Target, an excinuclease from Acinetobacter (possibly a single domain): MSIQSIKKIVIALALTTSSMASVHAADTIHQFNFQDAVNRAVADGFLDGSVKFYLAGTKSGGKVIEKGLVTNKKTNGFAKSAESSCDHVLRSALIQLQNTAKARGANAVTNLVSFYKSNETRSTTTYDCAKGTAIAGVALKGDIVKF

Starting antibody Fv: VH: QVQLVQSGAEVKKPGSSVKVSCKASGYTSTSYLVHWVRQAPGQGLEWIGYIDLRDGFTEYNQKFKDKATITADESTNTAYMELSSLRSEDTAVYYCARMRVDRDYWGQGTLVTVSS VL: DIQMTQSPSTLSASVGDRVTITCSASSSLASVHWYQQKPGKAPKLLIYTTSNLASGVPARFSGSGSGTEFTLTISSLQPDDFATYYCHQRNTLQYTFGQGTKVEVK

The site comprised helical residues (V42–D44 and a face running from S84 to K102), strand residue T75, and loops G45–D48 and G77–S81. Numbering is sequential along each chain, and residues without a heavy-chain or light-chain label belong to the target. All structures and binding changes were computed, not measured in the lab. Each round mutated the parent sequence, meaning the best design up to then.

## Round 1

Engineered into the starting sequence, heavy-chain D52E, F57L and V101P greatly loosened predicted binding. No reliable pose emerged. Heavy-chain V101, in CDR-H3, had made a backbone hydrogen bond with A43. Proline lacks an amide hydrogen and restricts the backbone, making it a plausible but unisolated cause.

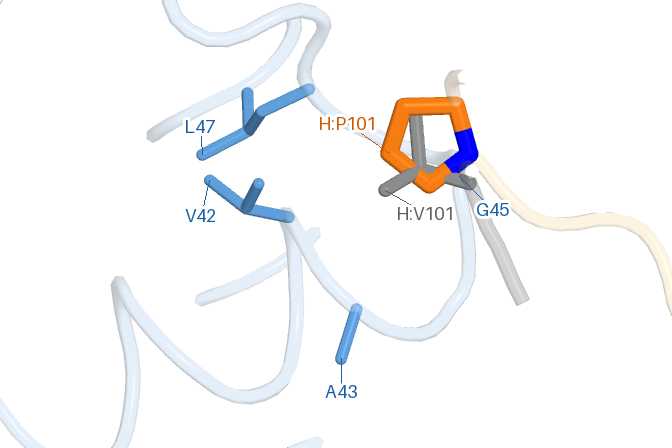
Heavy-chain V101P near V42, A43 and G45, with the old side chain gray, the new one orange and target residues blue. Here and below, any dashes link polar atoms that lie close in one sampled model; the discussion ignores those that don't recur across predictions.

## Round 2

The binder was changed by heavy-chain D52T and D55S and light-chain R90K, and predicted binding was impaired. The CDR-H2 aspartates had hydrogen-bonded to S84, and heavy-chain D55 also to S81. Their small, neutral replacements kept none of these bonds, while the lysine only grazed G45.

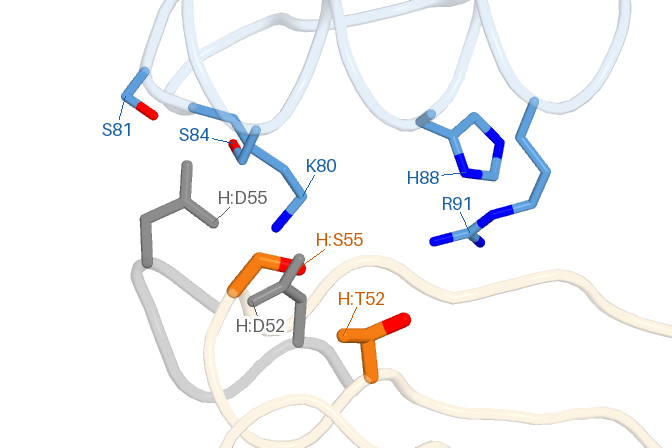
Heavy-chain D55S and D52T near S81, S84 and H88.

## Round 3

In the light-chain T92S variant, predicted recognition improved over the parent sequence. This CDR-L3 threonine had no steady contact, and serine merely brushed I95. Light-chain R90, however, gained a hydrogen bond to the D44 backbone and packing against F46, so removing a methyl group may have let the loop settle differently. The mutation was kept.

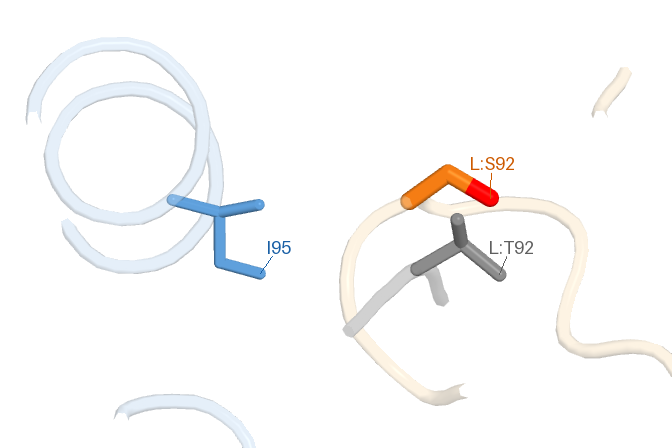
Light-chain T92S beside I95.

## Round 4

Heavy-chain D55N and G56W with light-chain H33Y likely made a looser binder. Asparagine rested on S84 without the aspartate's hydrogen bonds, and tryptophan lost the glycine's backbone bond to K80. The tyrosine, like the histidine before it, hardly reached G45.

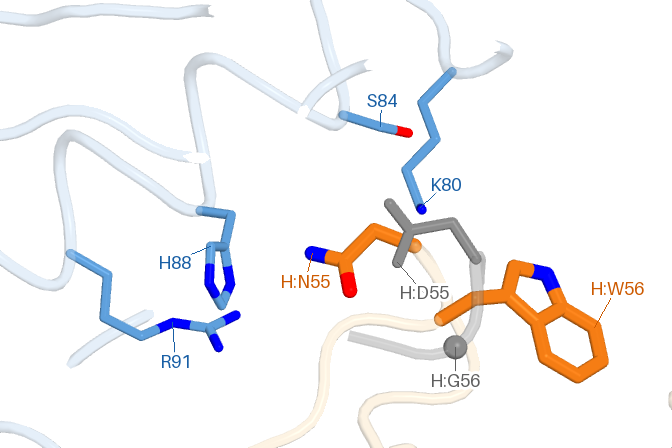
Heavy-chain D55N and G56W near K80 and S84, with the old binder overlaid on the new pose.

## Round 5

Checked in silico, heavy-chain V101R with light-chain Y95W looked like an upgrade. Arginine preserved the backbone bond with A43 and reached V42 and D48, whose negative charge should suit it. Tryptophan offered a larger ring to F46, where tyrosine had already packed. Either could have helped, and both entered the parent sequence.

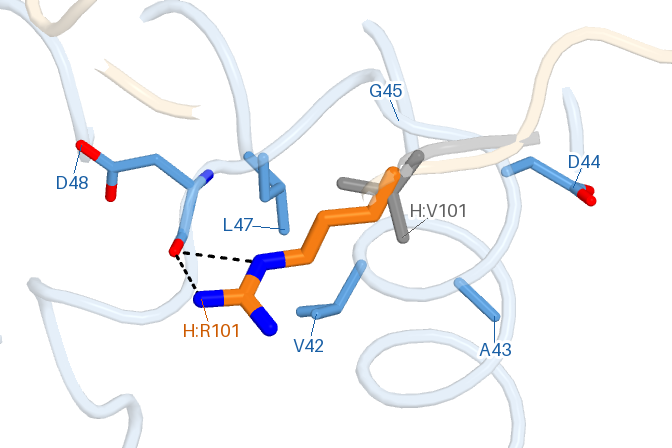
Heavy-chain V101R near V42, A43 and D48.

## Round 6

Heavy-chain D52E, F57Y and R101K strengthened the modelled interaction. The longer glutamate hydrogen-bonded to S84 and H88, where aspartate no longer made steady contact. Tyrosine added a hydrogen bond to T75 and extended the ring's packing from T75 and H88 to G77, A79, S84 and S85. Lysine retained the A43 bond and added one to the D48 backbone.

Nearby, heavy-chain D55 and T58 gained backbone bonds with K80 and F78, respectively. All three mutations were carried forward, though their individual contributions remained unknown.

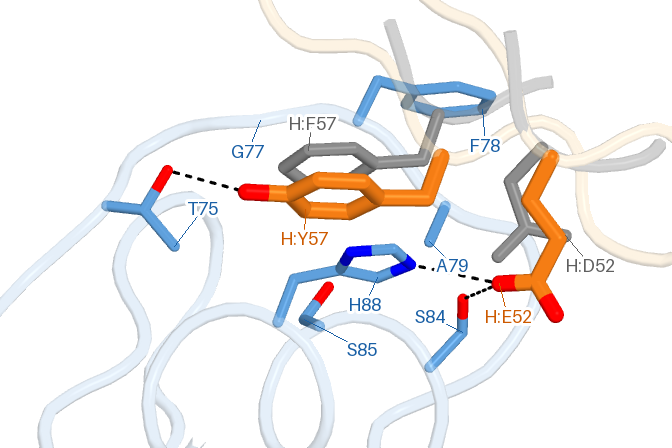
Heavy-chain F57Y and D52E among T75, G77, A79, S84, S85 and H88.

## Round 7

Introduced together, heavy-chain Y57F and light-chain L93E and W95F sharply loosened predicted binding. Without its hydroxyl, the heavy-chain ring lost the T75 bond and packed only on H88. Glutamate gave up the leucine's packing on F46, R91 and S92, perhaps because that patch favors a nonpolar partner. Light-chain F95 still met F46.

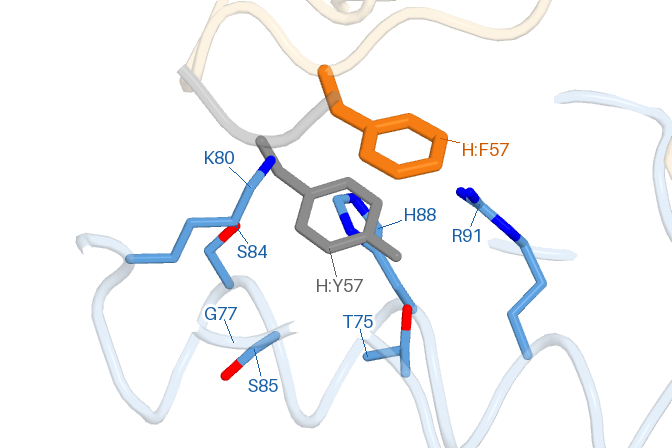
Heavy-chain Y57F near T75, G77, S85 and H88.

## Round 8

The next change was light-chain L93F, and a large predicted impairment followed. Leucine had fitted against F46, R91 and S92, whereas phenylalanine lay against S92 and I95. Heavy-chain E52 and D55 also lost hydrogen bonds. Since this mutation came alone, it suggested that shape mattered here as well as hydrophobicity.

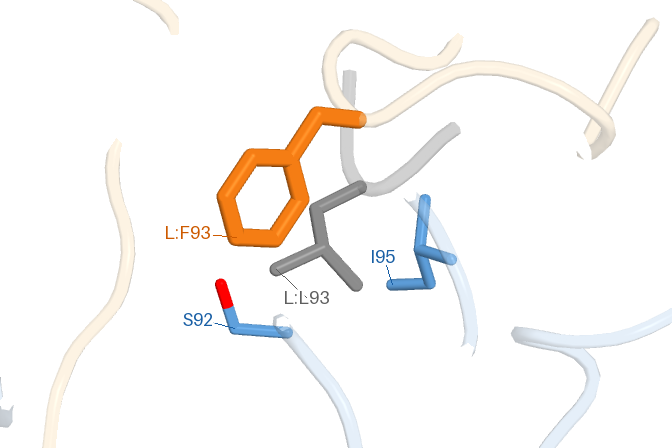
Light-chain L93F near S92 and I95, with the old binder overlaid on the new pose.

## Round 9

With heavy-chain Y50F and R100V and light-chain N91Y, computed recognition was far poorer than in the parent sequence. Phenylalanine kept F46 but lost the tyrosine's hydrogen bond and packing with H88, and valine scarcely reached A43, where arginine had packed. Light-chain Y91 gained packing on F46, L47 and D48 but gave up the asparagine's side-chain bond to N99. The added surface apparently did not offset the losses.

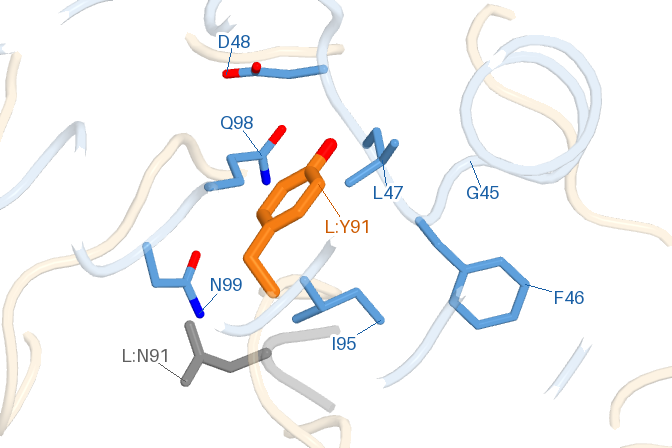
Light-chain N91Y near F46, L47, D48 and N99.

## Round 10

Heavy-chain E59Q with light-chain S92P and L93Y likely made a much looser binder. Glutamine lost the glutamate's hydrogen bond to T75, and the whole pose shifted. Proline packed on I95, but tyrosine found no steady contact in place of the leucine's, consistent with an aromatic ring fitting poorly there.

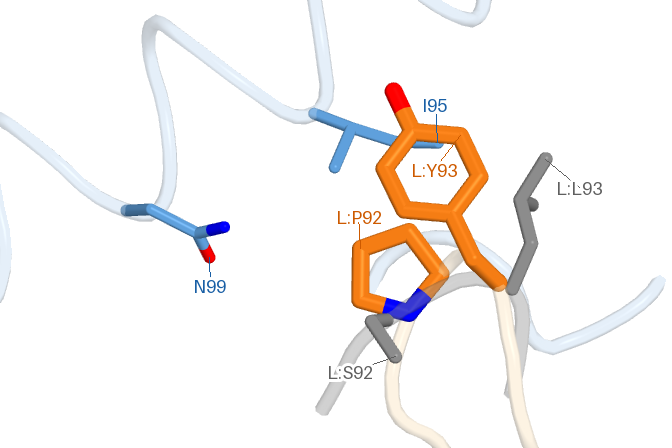
Light-chain L93Y and S92P near I95 and N99, with the old binder overlaid on the new pose.

## Round 11

In silico, heavy-chain D55N and T58I with light-chain T49E looked like a major downgrade. Asparagine again only rested on S84, losing the bonds to K80 and S81, and isoleucine lost the threonine's backbone bond with F78. Glutamate still packed on D48 but brought a like charge beside it. New salt bridges from heavy-chain E52 to R91 and heavy-chain R54 to E83 did not compensate.

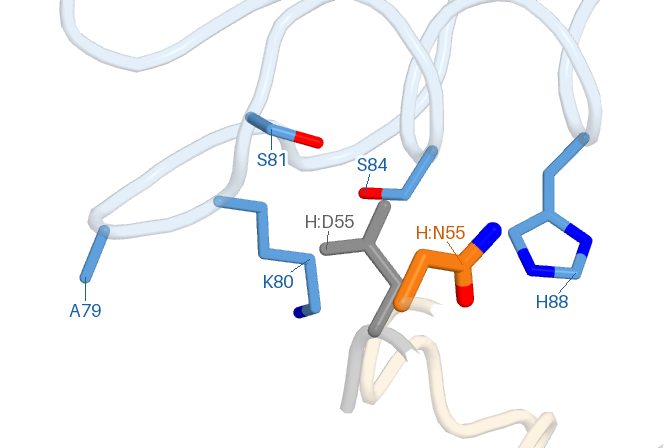
Heavy-chain D55N near K80, S81 and S84.

## Round 12

Heavy-chain Y57E greatly weakened the predicted interaction. Glutamate formed a salt bridge with K80 and hydrogen bonds to S84 and H88, but abandoned T75, G77, A79 and S85. Heavy-chain E52 meanwhile lost its own bonds to S84 and H88. Polar contacts seemed a poor substitute for a ring spanning the loop and helix.

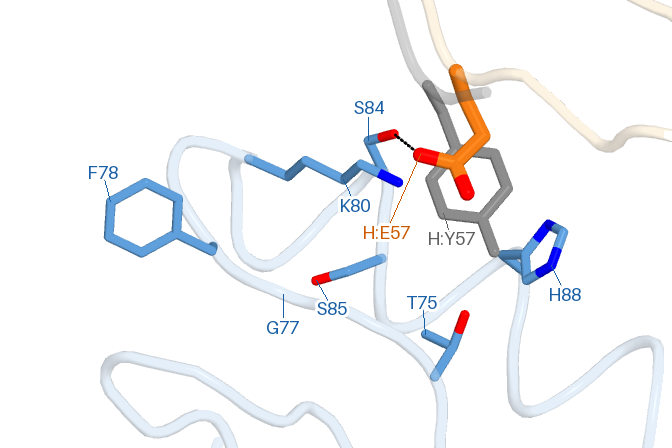
Heavy-chain Y57E near T75, K80, S84 and H88.

## Round 13

Built into the parent sequence, heavy-chain Y50W and D55H loosened modelled binding substantially. Tryptophan kept the packing on F46 and H88 but not the tyrosine's hydrogen bond to H88. Histidine lay against S84 without the aspartate's bonds to K80 and S81, so each swap kept surface contact at the expense of polar pairing.

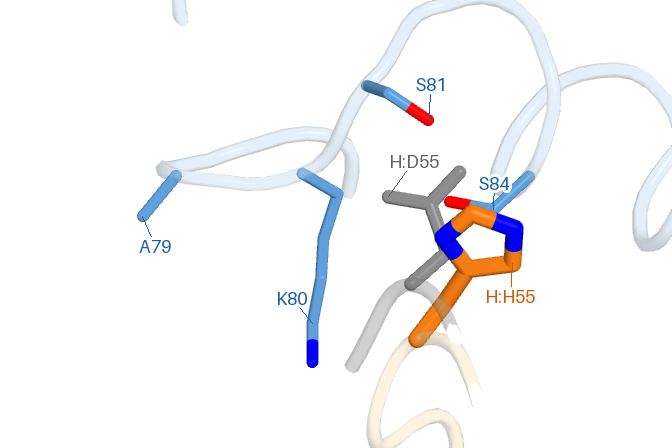
Heavy-chain D55H near K80, S81 and S84.

## Round 14

The binder received heavy-chain R54Y and D55W and light-chain A30G, and predicted binding was severely impaired. The arginine had only brushed K80, and tyrosine made no lasting contact. Tryptophan lay along E83, S84 and D87 instead of bonding to the K80–S81 loop. Glycine kept the backbone bond to K102 but shed the alanine's packing on N99 and K102.

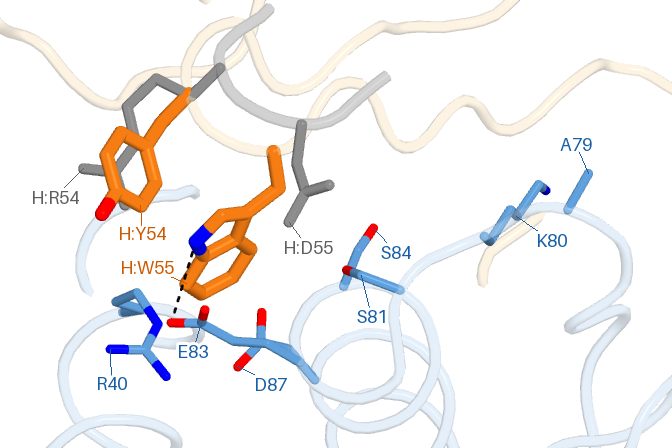
Heavy-chain D55W and R54Y near K80, S81, E83, S84 and D87.

## Round 15

In the light-chain A30S variant, predicted recognition about equalled that of the parent sequence. Serine kept the contacts with K102 and exchanged packing on N99 for a hydrogen bond, while heavy-chain E52 lost its bond to S84. This CDR-L1 position appeared to accept either small residue, and alanine stayed.

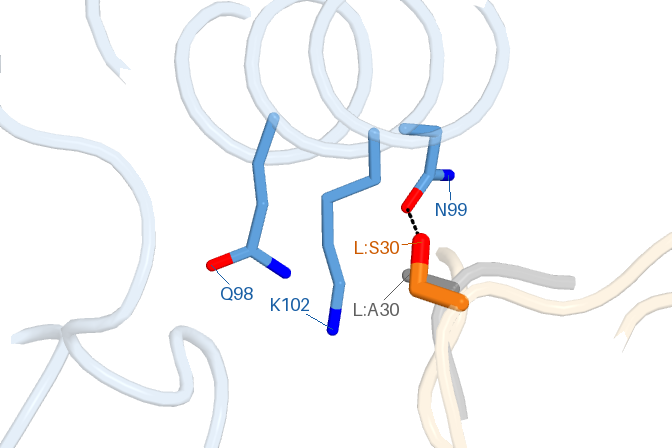
Light-chain A30S beside Q98, N99 and K102.

## Round 16

Heavy-chain E59Q and R100N likely made a looser binder. Glutamine again lost the T75 bond, and the shorter asparagine only skimmed A43, where arginine had packed. Heavy-chain E52 also lost its bonds to S84 and H88.

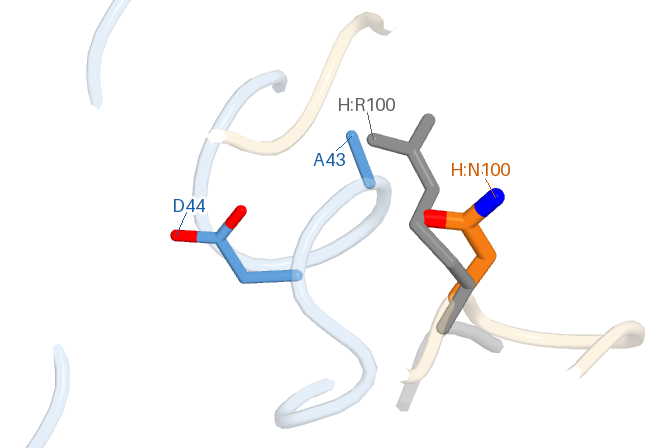
Heavy-chain R100N near A43 and D44.

## What the target favored

The best design came from round 6 and was predicted to bind far better than the start, with a confidently modelled interface. It carried heavy-chain D52E, F57Y and V101K and light-chain T92S and Y95W.

Final sequence: VH: QVQLVQSGAEVKKPGSSVKVSCKASGYTSTSYLVHWVRQAPGQGLEWIGYIELRDGYTEYNQKFKDKATITADESTNTAYMELSSLRSEDTAVYYCARMRKDRDYWGQGTLVTVSS VL: DIQMTQSPSTLSASVGDRVTITCSASSSLASVHWYQQKPGKAPKLLIYTTSNLASGVPARFSGSGSGTEFTLTISSLQPDDFATYYCHQRNSLQWTFGQGTKVEVK

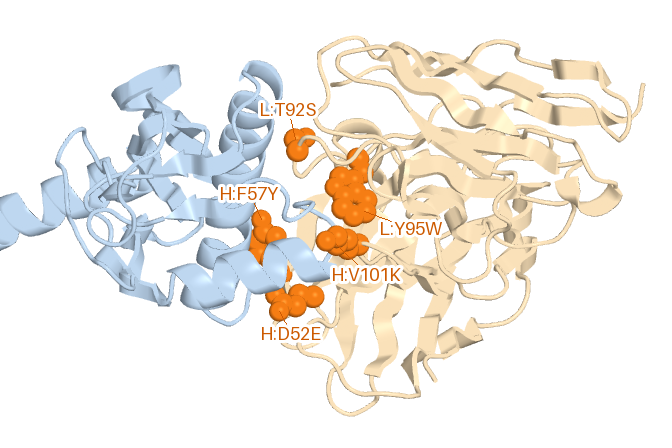
The final complex, with the target pale blue, the binder pale orange and side chains differing from the start as orange spheres.

The predictions favored a CDR-H2 that bridged the T75–S81 stretch and the S84–H88 helix. In the heavy chain, this meant tyrosines at 50 and 57 for packing and hydrogen bonding, acidic residues at 52, 55 and 59, and threonine at 58. In CDR-H3, they favored arginine at 100 against A43, and a long basic residue at 101 that reached D48 while keeping its backbone bond with A43.

In the light chain, they favored leucine at 93 and tryptophan at 95 against F46, asparagine at 91 facing N99, serine at 92, and alanine or serine at 30 beside K102.

The clearest things to avoid, each tested alone, were phenylalanine at light-chain 93 and glutamate at heavy-chain 57. Every design that replaced heavy-chain Y50, D55, E59 or R100 also had weaker predicted binding, as did the one with proline at heavy-chain 101, but those mutations always came with others.